# An antibody Fv against a TACK group glutamyl-tRNA reductase dimerisation domain-containing protein

The target is the tetrapyrrole biosynthesis glutamyl-tRNA reductase dimerisation domain-containing protein from the TACK group.

Target sequence: MLIIQCISVQQTLLKEIEESRTWIDREKEETTYKRDLQKRIELINWVLENMKNPDIQPCPLIESKMNEIIDKINQTDSILKADKLHSELRILDWILYQVCINEK

Starting Fv, with heavy and light chains each numbered sequentially: VH: QVQLKESGPGLVAPSQSLSITCTVSGFSLTSHHVNWVRQPPGKGLEWLGMIDVDGNTEYNSALKSRLSISKDNSKSQVFLKMNSLHTDDTARYYCARDKHRNLDYWGQGTTLTVSS VL: DIQMTQSPASLSASVGETVTITCRASGNIFRELAWYQQKQGKSPQLLVYYAKFLADGVPSRFSGSGSGTQYSLKINSLQPEDFGSYYCQHNADYPWTFGGGTKLEIK

Predicted complex (target, then binder):
């Protein structure tokens, strides 16, 4: 990954964290939306932390995490747990788009 | 053994109402959602709507003013009602089990013909 | 609402050939896409979920791929039992929609 491309991706991810924190700080109630934003920040930080290691390829990392979550979905009979895991998949797919697919 | 079976009137006149019953076995309507899909003769699949385990519904945007989905958990039955039928509503109607947004088991379908 | 554009509408191929069917979504569906196979006179069957995972019992000659708005189903080394109709469906946001379908016929 080119140094310039990595910096642009990091700035996009950090902007998403900042926007999410702003919404979380405004919301005084525990809502599904607030919890989704907290999970979004958690997953973005997880990706950013792993990207500090130059031996880690970020796209396979994100895809492997998504595969793990899909396995958990297929193993659970809990609709509530499955819905939360689907929300995590959507967050990871968005991150995958930013890191690996969305150029131009 | 998961099974879904649709039953309906077969032939209905235009402007009348349709009522189709999906009877399920091998799973609980409190553990899985159910979707309705139709297929006009010789044509593709069209999603109609769904009912979740809690009884909340979602509908095809073009049809929502005419559709109603309900269920009876104790009878293992899901109901599709469609008002103001047109000849264009002639199709095979399926119910399908929804596991994690995927329709993993389908009924055999029941044919509705809307004709004068 | 998200619309699915599936192509080709029909396809003739011989046993042993490899074919590819494509679907384009009118907006990002985040890999929340399934493929269904429908053999003549039968109900549809789930073939692929989450764009790339095979449902139980589906042979490995089937593969799904794609992301964002562009998705594909590939069938390697066609067998006689593979002829029929194929449909993509997004399940990202309600309402869900199917692609127009692809009828795969023996040449």
């Amino acid at each position: 990954m080119l140094i310039i491309q990595c910096i642009s991706v990091q700035q996009t991810l950090l902007k998403e964290i900042e926007e999410s924190r702003t919404w979380i700080d405004r919301e005084k109630e525990e809502t599904t939306y607030k919890r989704d934003l907290q999970k979004r920040i958690e997953l973005i930080n997880w990706v950013l932390e792993n990207m500090k290691n130059p031996d880690i390829q970020p796209c396979p990392l994100i895809e492997s995490k998504m595969n793990e979550i899909i396995d958990k979905i297929n193993q659970t009979d809990s609709i509530l747990k499955a819905d939360k895991l689907h929300s995590e998949l959507r967050i990871l797919d968005w991150i995958l788009y930013q890191v690996c697919i969305n150029e131009k | 053994q998961v099974q879904l079976k649709e039953s309906g009137p077969g032939l209905v006149a235009p402007s009348q109402s349709l009522s189709i019953t999906c009877t399920v076995s091998g799973f609980s309507l409190t553990s899985h959602h159910v979707n309705w899909v139709r297929q006009p003769p010789g044509k593709g699949l069209e999603w109609l709507g769904m009912i979740d385990v809690d009884g909340n519904t979602e509908y095809n945007s073009a049809l929502k003013s005419r559709l109603s989905i309900s269920k009876d958990n104790s009878k293992s039955q899901v109901f599709l009602k469609m008002n103001s039928l047109h000849t264009d509503d002639t199709a095979r109607y399926y119910c399908a089990r929804d596991k994690h947004r995927n329709l993993d088991y389908w009924g055999q379908g029941t044919t509705l013909t809307v004709s004068s | 609402d998200i619309q699915m554009t599936q192509s080709p509408a029909s396809l003739s191929a011989s046993v042993g050939e490899t074919v590819t069917i494509t679907c384009r979504a009118s907006g990002n569906i985040f890999r929340e896409l399934a493929w269904y196979q429908q053999k003549q006179g039968k109900s549809p069957q789930l073939l692929v979920y989450y764009a790339k995972f095979l449902a139980d019992g589906v042979p490995s000659r089937f593969s799904g791929s794609g992301s964002g708005t562009q998705y594909s189903l590939k069938i390697n080394s066609l067998q006689p039992e593979d002829f029929g109709s194929y449909y993509c469906q997004h399940n990202a946001d309600y309402p869900w929609t199917f692609g127009g379908g692809t009828k795969l016929e023996i040449k």

Every structure and binding outcome here is a computed prediction, with no affinity measurement behind it.

## Light-chain aromatics and heavy CDR-H3

The first variant carries light F30N, in CDR-L1, and its modelled interaction is much weaker than that of the starting design, which serves as the baseline. Light Phe30 rests against the target's Arg90 and Asp93, both in a helix. The asparagine variant cannot be placed with confidence, so its contacts are unknown, but a small polar amide probably cannot supply the broad surface of the ring.

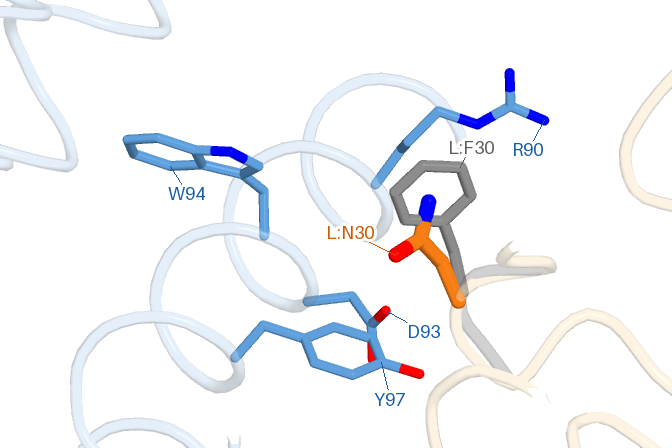
Light F30N laid onto the baseline pose, with the old side chain gray, the new one orange, and target Arg90, Asp93, Trp94 and Tyr97 blue. Here and below, any dashes link polar atoms that lie close in one sampled model; only those that persist from model to model count as bonds in the text.

Light Y49Q, a framework replacement, weakens the modelled interaction. Light Tyr49 both hydrogen bonds to target Asn74 and lies against it. Glutamine can also form hydrogen bonds, but it is shorter and more flexible. No reliable pose emerges, and one reading is that the ring is needed to hold a polar group in the proper place.

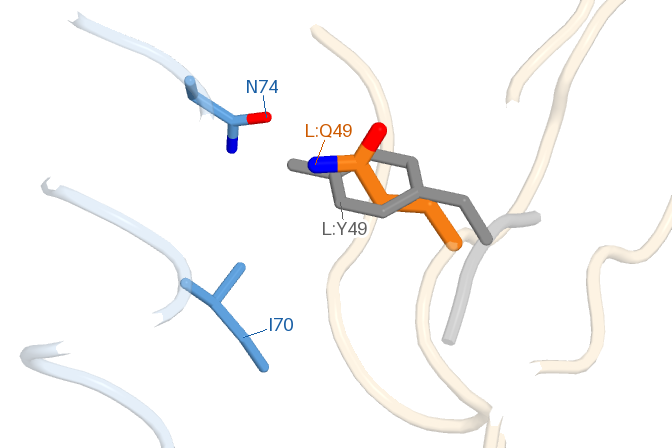
Light Y49Q beside target Ile70 and Asn74.

With light F30L, the modelled interaction also gets weaker. Leucine keeps the hydrophobic character of the ring that meets target Arg90 and Asp93, though its own placement is uncertain. The loss is smaller than with asparagine, which suggests that nonpolar bulk does part of the job and that the size or flatness of phenylalanine does the rest.

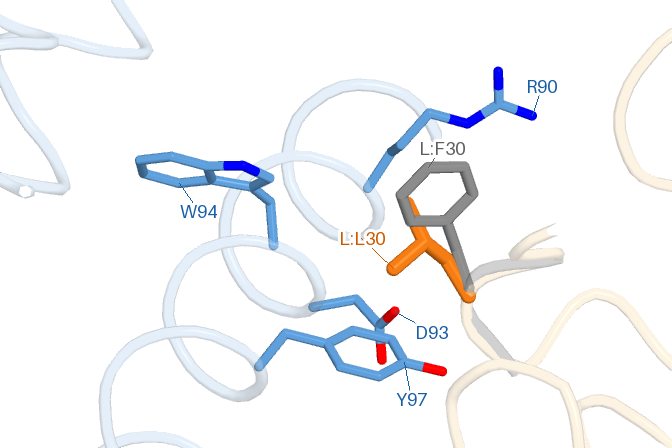
Light F30L superimposed on the baseline pose, near target Arg90, Asp93, Trp94 and Tyr97.

In CDR-H3, heavy R101L makes the modelled interaction far weaker. Heavy Arg101 leans on target His86 while sitting close to target Arg90, another positive charge. Removing a possible repulsion might seem helpful, yet the leucine variant has no dependable pose. The arginine's reach or polar tip may be worth more than the nearby charge costs.

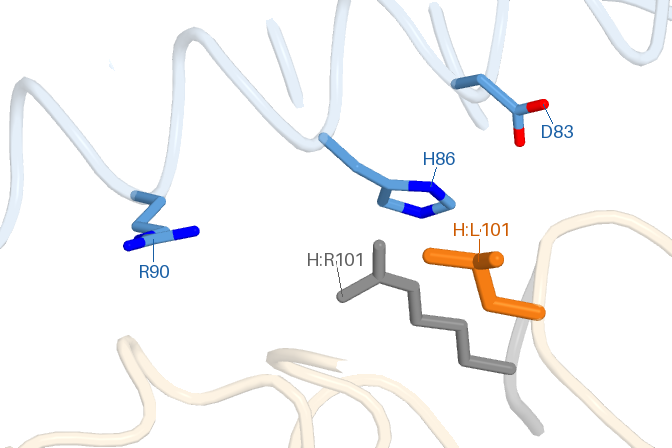
Heavy R101L with target Asp83, His86 and Arg90.

A large drop in predicted strength follows light F30E. Glutamate could in principle pair with target Arg90, but the ring it replaces also touches target Asp93, whose charge would oppose it. The new contacts are unresolved, and lost packing and repulsion are both plausible causes.

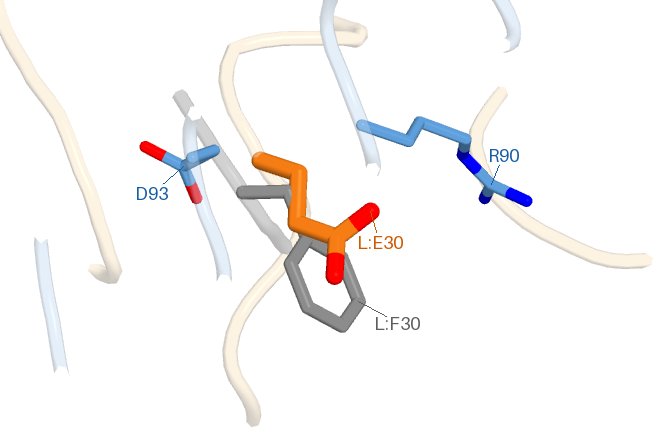
Light F30E next to target Arg90 and Asp93.

Heavy H100I, in CDR-H3, leaves the modelled interaction weaker. Heavy His100 hydrogen bonds to the backbone of target Ile73 and Thr76 and nestles against target Ile73 and Ala82, while its own backbone bonds to target His86. Isoleucine offers nonpolar surface but no side-chain hydrogen bonds. That is the likely shortfall, although the variant's pose is too uncertain to confirm it. The starting design remains the baseline.

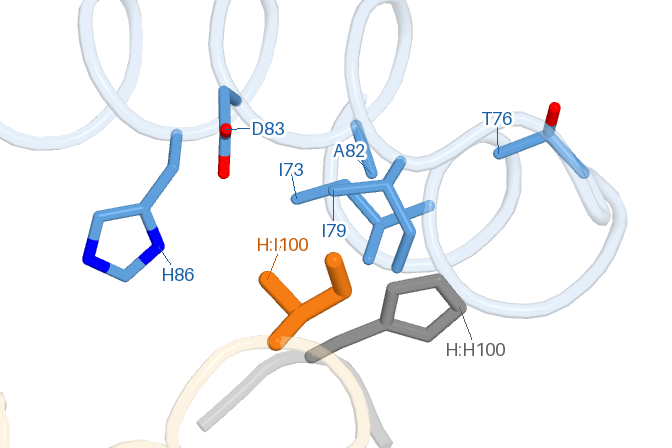
Heavy H100I among target Ile73, Thr76, Ile79, Ala82, Asp83 and His86.

## Light CDR-L2 and the adjoining framework

Light K52S, in CDR-L2, makes the modelled interaction stronger. Light Lys52 only grazes target Glu63 and Asn67, and serine makes no lasting contact with the target. Elsewhere, the salt bridge between light Arg31 and target Glu63 disappears. These contacts do not explain the gain. The replacement is carried forward into a new baseline.

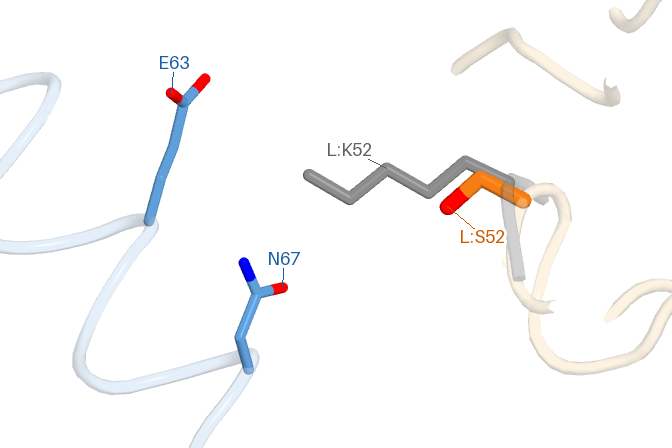
Light K52S with target Glu63 and Asn67.

Against this baseline, light Y50W gives a much weaker modelled interaction. Light Tyr50, also in CDR-L2, covers target Ile70 and Leu89, a hydrophobic patch on the helices. Tryptophan is aromatic too, but the variant cannot be positioned reliably. Its fused rings may fit poorly in a space that suits the shape of tyrosine.

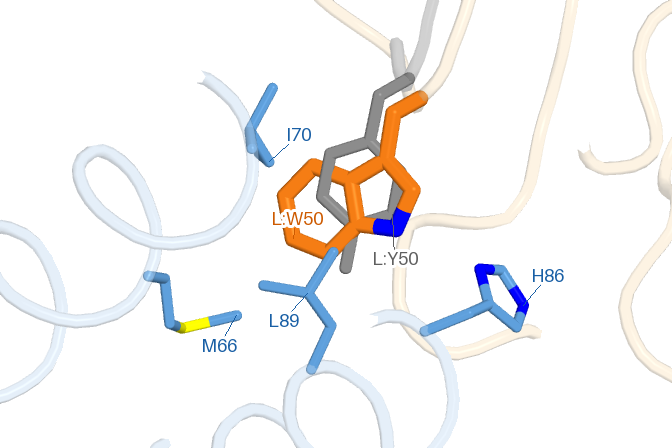
Light Y50W near target Met66, Ile70, His86 and Leu89.

One position earlier, light Y49W sharply weakens the modelled interaction. The tyrosine's hydrogen bond to target Asn74 is again at stake, and no trustworthy pose shows what takes its place. Tryptophan is bulkier and carries its donor at a different position. Taken with the glutamine result, this points to a need for tyrosine's particular geometry.

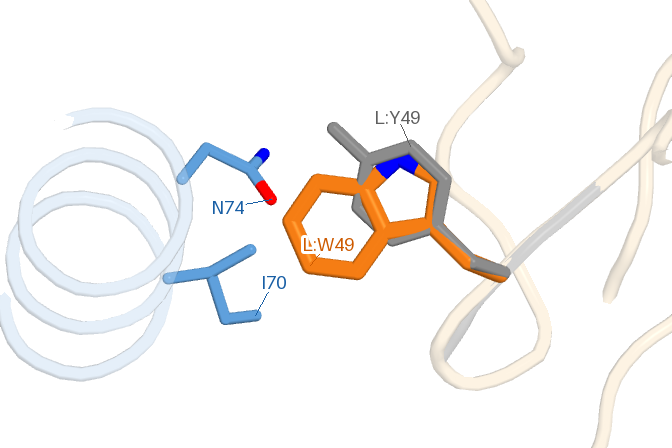
Light Y49W overlaid on the baseline pose, beside target Ile70 and Asn74.

## Around target Arg90, Ile70 and Ile79

The modelled interaction gets much weaker with light A92E, in CDR-L3. Light Ala92 hydrogen bonds to target Arg90 through its backbone, a bond that needs no charged side chain. Light Glu32 and Asp93 already pair with that arginine in the starting design, so another carboxylate may crowd or repel them. Without a credible pose for the variant, this remains an inference.

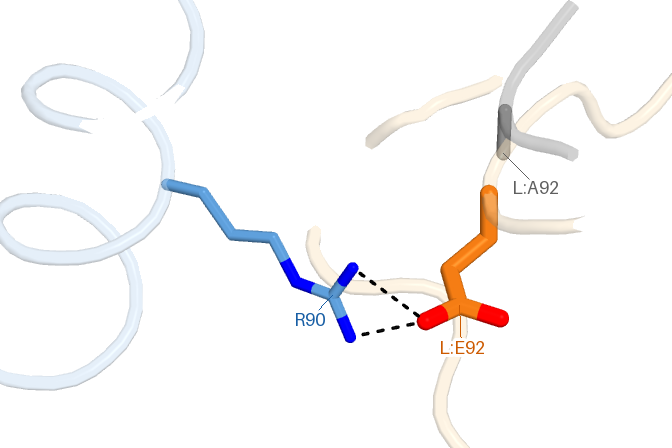
Light A92E beside target Arg90.

Light F53S, in CDR-L2, greatly reduces the predicted strength. Light Phe53 lies across target Asn67 and Ile70. The serine variant's contacts are undetermined, but so short a side chain would probably leave part of the isoleucine's nonpolar surface uncovered.

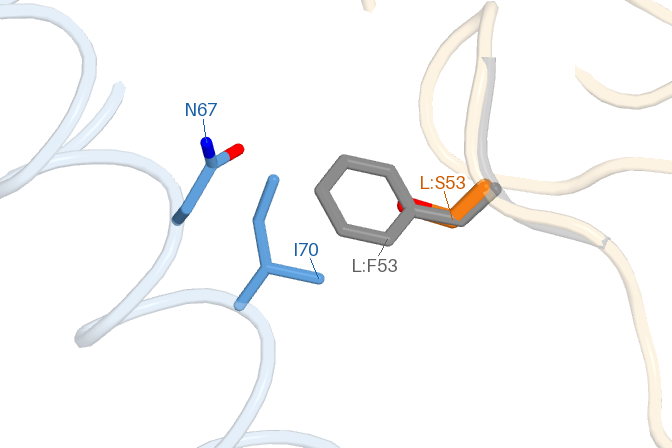
Light F53S with target Asn67 and Ile70.

Heavy S31H, in CDR-H1, leaves the modelled interaction essentially unchanged. Serine only brushes Ile79, in a loop of the target, and histidine does no more. The position seems too peripheral for this extra bulk to matter, and the baseline keeps its serine.

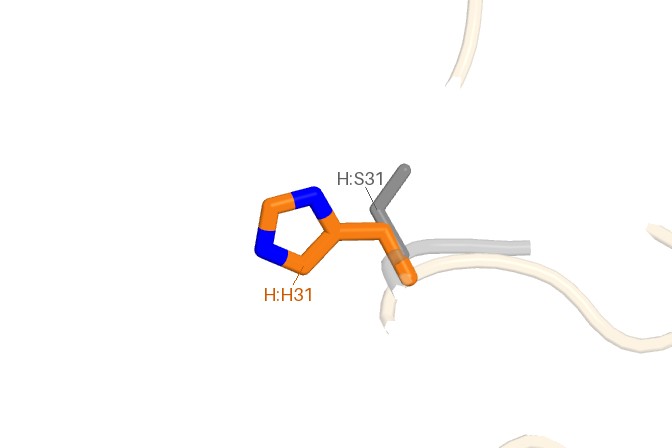
Heavy S31H, with no target residue close enough to be drawn.

With light F53R, the modelled interaction gets stronger. Arginine gives up the ring's packing against target Asn67, but it still lies along target Ile70 and adds a salt bridge to target Asp71. Elsewhere, light Glu32 gains packing against target Arg90. Arginine's hydrocarbon stem can cover nonpolar surface while its charged tip reaches an acid, which may explain why it can stand in for phenylalanine when serine cannot. Light F53R joins K52S in the baseline.

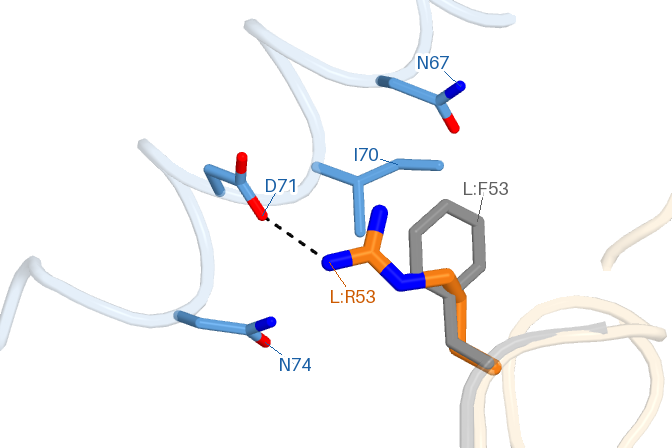
Light F53R alongside target Asn67, Ile70, Asp71 and Asn74.

## The helical face bearing target His86, Leu89 and Arg90

Heavy R101F yields a far weaker modelled interaction. An aromatic ring could conceivably take over the arginine's contact with target His86 and remove the like charge near target Arg90, but no convincing pose results. As with leucine, nonpolar bulk alone appears insufficient here.

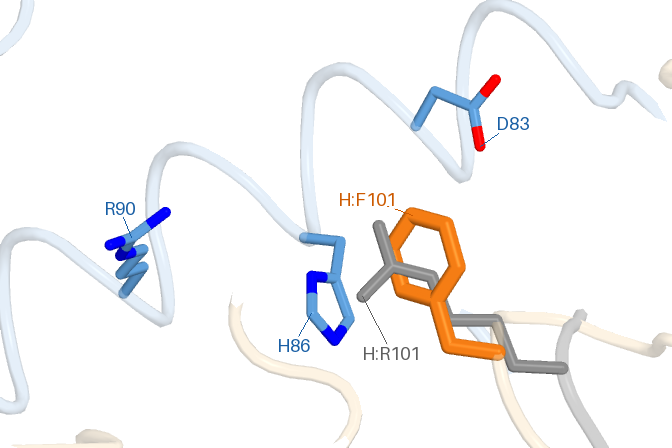
Heavy R101F near target Asp83, His86 and Arg90.

Predicted strength falls steeply with light Y50L. Leucine is a reasonable chemical match for target Ile70 and Leu89, which the tyrosine contacts, but it is shorter and branched, and its placement is unresolved. Since the larger tryptophan also fares poorly, the patch seems to select for shape as well as hydrophobicity.

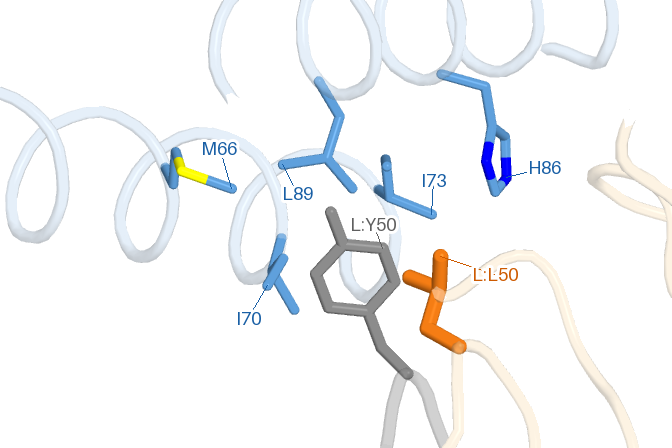
Light Y50L among target Met66, Ile70, Ile73, His86 and Leu89.

Light F30T makes the modelled interaction much weaker. In this baseline, light Phe30 presses against target Arg90, and the threonine variant gives no secure pose for comparison. A short, branched, polar residue is unlikely to cover the arginine as a ring does. This agrees with the earlier variants here, among which nonpolar leucine costs the least.

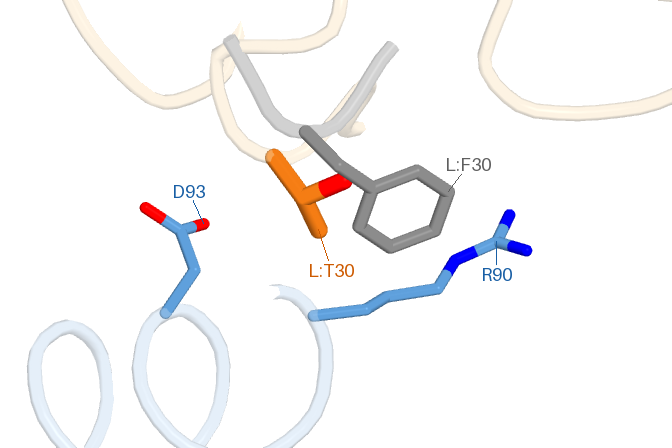
Light F30T with target Arg90 and Asp93.

Light E32D, in CDR-L1, strengthens the modelled interaction. Glutamate packs against target Arg90 and forms a salt bridge with it. Aspartate, shorter by a methylene group, loses that packing but keeps the bridge and adds a hydrogen bond to target His86. Heavy Arg101 also gains a hydrogen bond to that histidine, while light Tyr49 loses its packing against target Asn74. The shorter acid plausibly allows a better-connected polar network that outweighs these losses, and it enters the baseline.

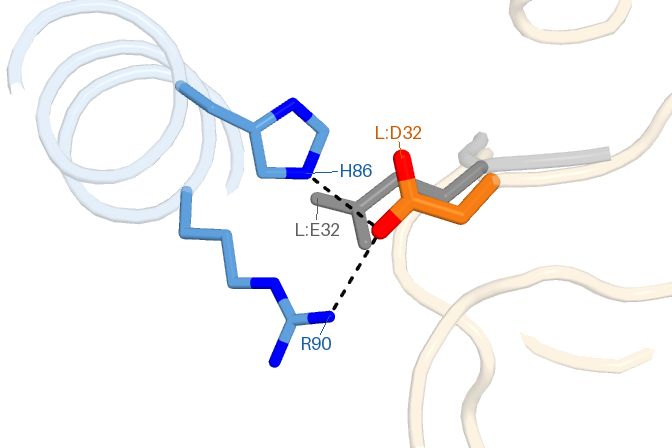
Light E32D beside target His86 and Arg90.

With heavy R101Q, the modelled interaction becomes far weaker. Heavy Arg101 now both touches target His86 and hydrogen bonds to it, still near target Arg90. Glutamine is polar but shorter and neutral, and the variant's arrangement is uncertain. Together with leucine and phenylalanine, it suggests that the position depends on arginine's length, its charge or both.

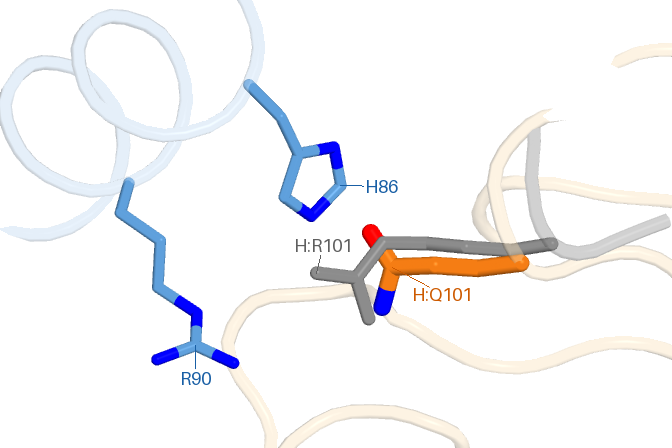
Heavy R101Q with target His86 and Arg90.

## The interface as a whole

The best design carries light E32D/K52S/F53R and an unchanged heavy chain. Its modelled interaction is much stronger than that of the starting design, and its interface is predicted with moderate confidence.

Final Fv: VH: QVQLKESGPGLVAPSQSLSITCTVSGFSLTSHHVNWVRQPPGKGLEWLGMIDVDGNTEYNSALKSRLSISKDNSKSQVFLKMNSLHTDDTARYYCARDKHRNLDYWGQGTTLTVSS VL: DIQMTQSPASLSASVGETVTITCRASGNIFRDLAWYQQKQGKSPQLLVYYASRLADGVPSRFSGSGSGTQYSLKINSLQPEDFGSYYCQHNADYPWTFGGGTKLEIK

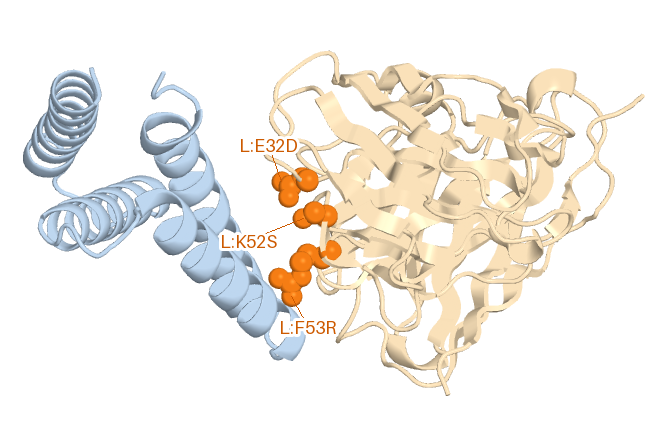
The whole final complex, with the target pale blue, the binder pale orange and the side chains that differ from the start as orange spheres.

Around target His86 and Arg90, the predictions favor a closely fitted polar network. It uses a short acid at light 32, arginine at heavy 101 and a phenylalanine at light 30 to cover the target's arginine. Light Asp93 and the backbone of light Ala92 engage that same arginine. Histidine is preferred to isoleucine at heavy 100, where it bonds to the target's backbone.

Around target Ile70, the predictions favor tyrosine at light 50, which in the final model also meets target Met66 and Leu89, and tyrosine at light 49 to bond with target Asn74. Light 53 does best with arginine, which covers Ile70, pairs with Asp71 and, in the final model, hydrogen bonds to Asn67 on the target. Serine is preferred to lysine at light 52, for no evident structural reason. The final model also has light Arg31 bridging to target Glu63 once more, as well as to target Asp93, and heavy His33 and Val53 resting on target Ile79, though no variant tests these positions.

The predictions argue against shrinking the aromatics at light 30, 49 and 50, enlarging either tyrosine to tryptophan, cutting light 53 down to serine, or adding glutamate at light 30 or 92 merely because target Arg90 is near. They also disfavor a neutral residue at heavy 101, despite the neighboring like charge. At the contacting positions, they favor replacements that keep a key existing interaction and reach a further polar partner on the target.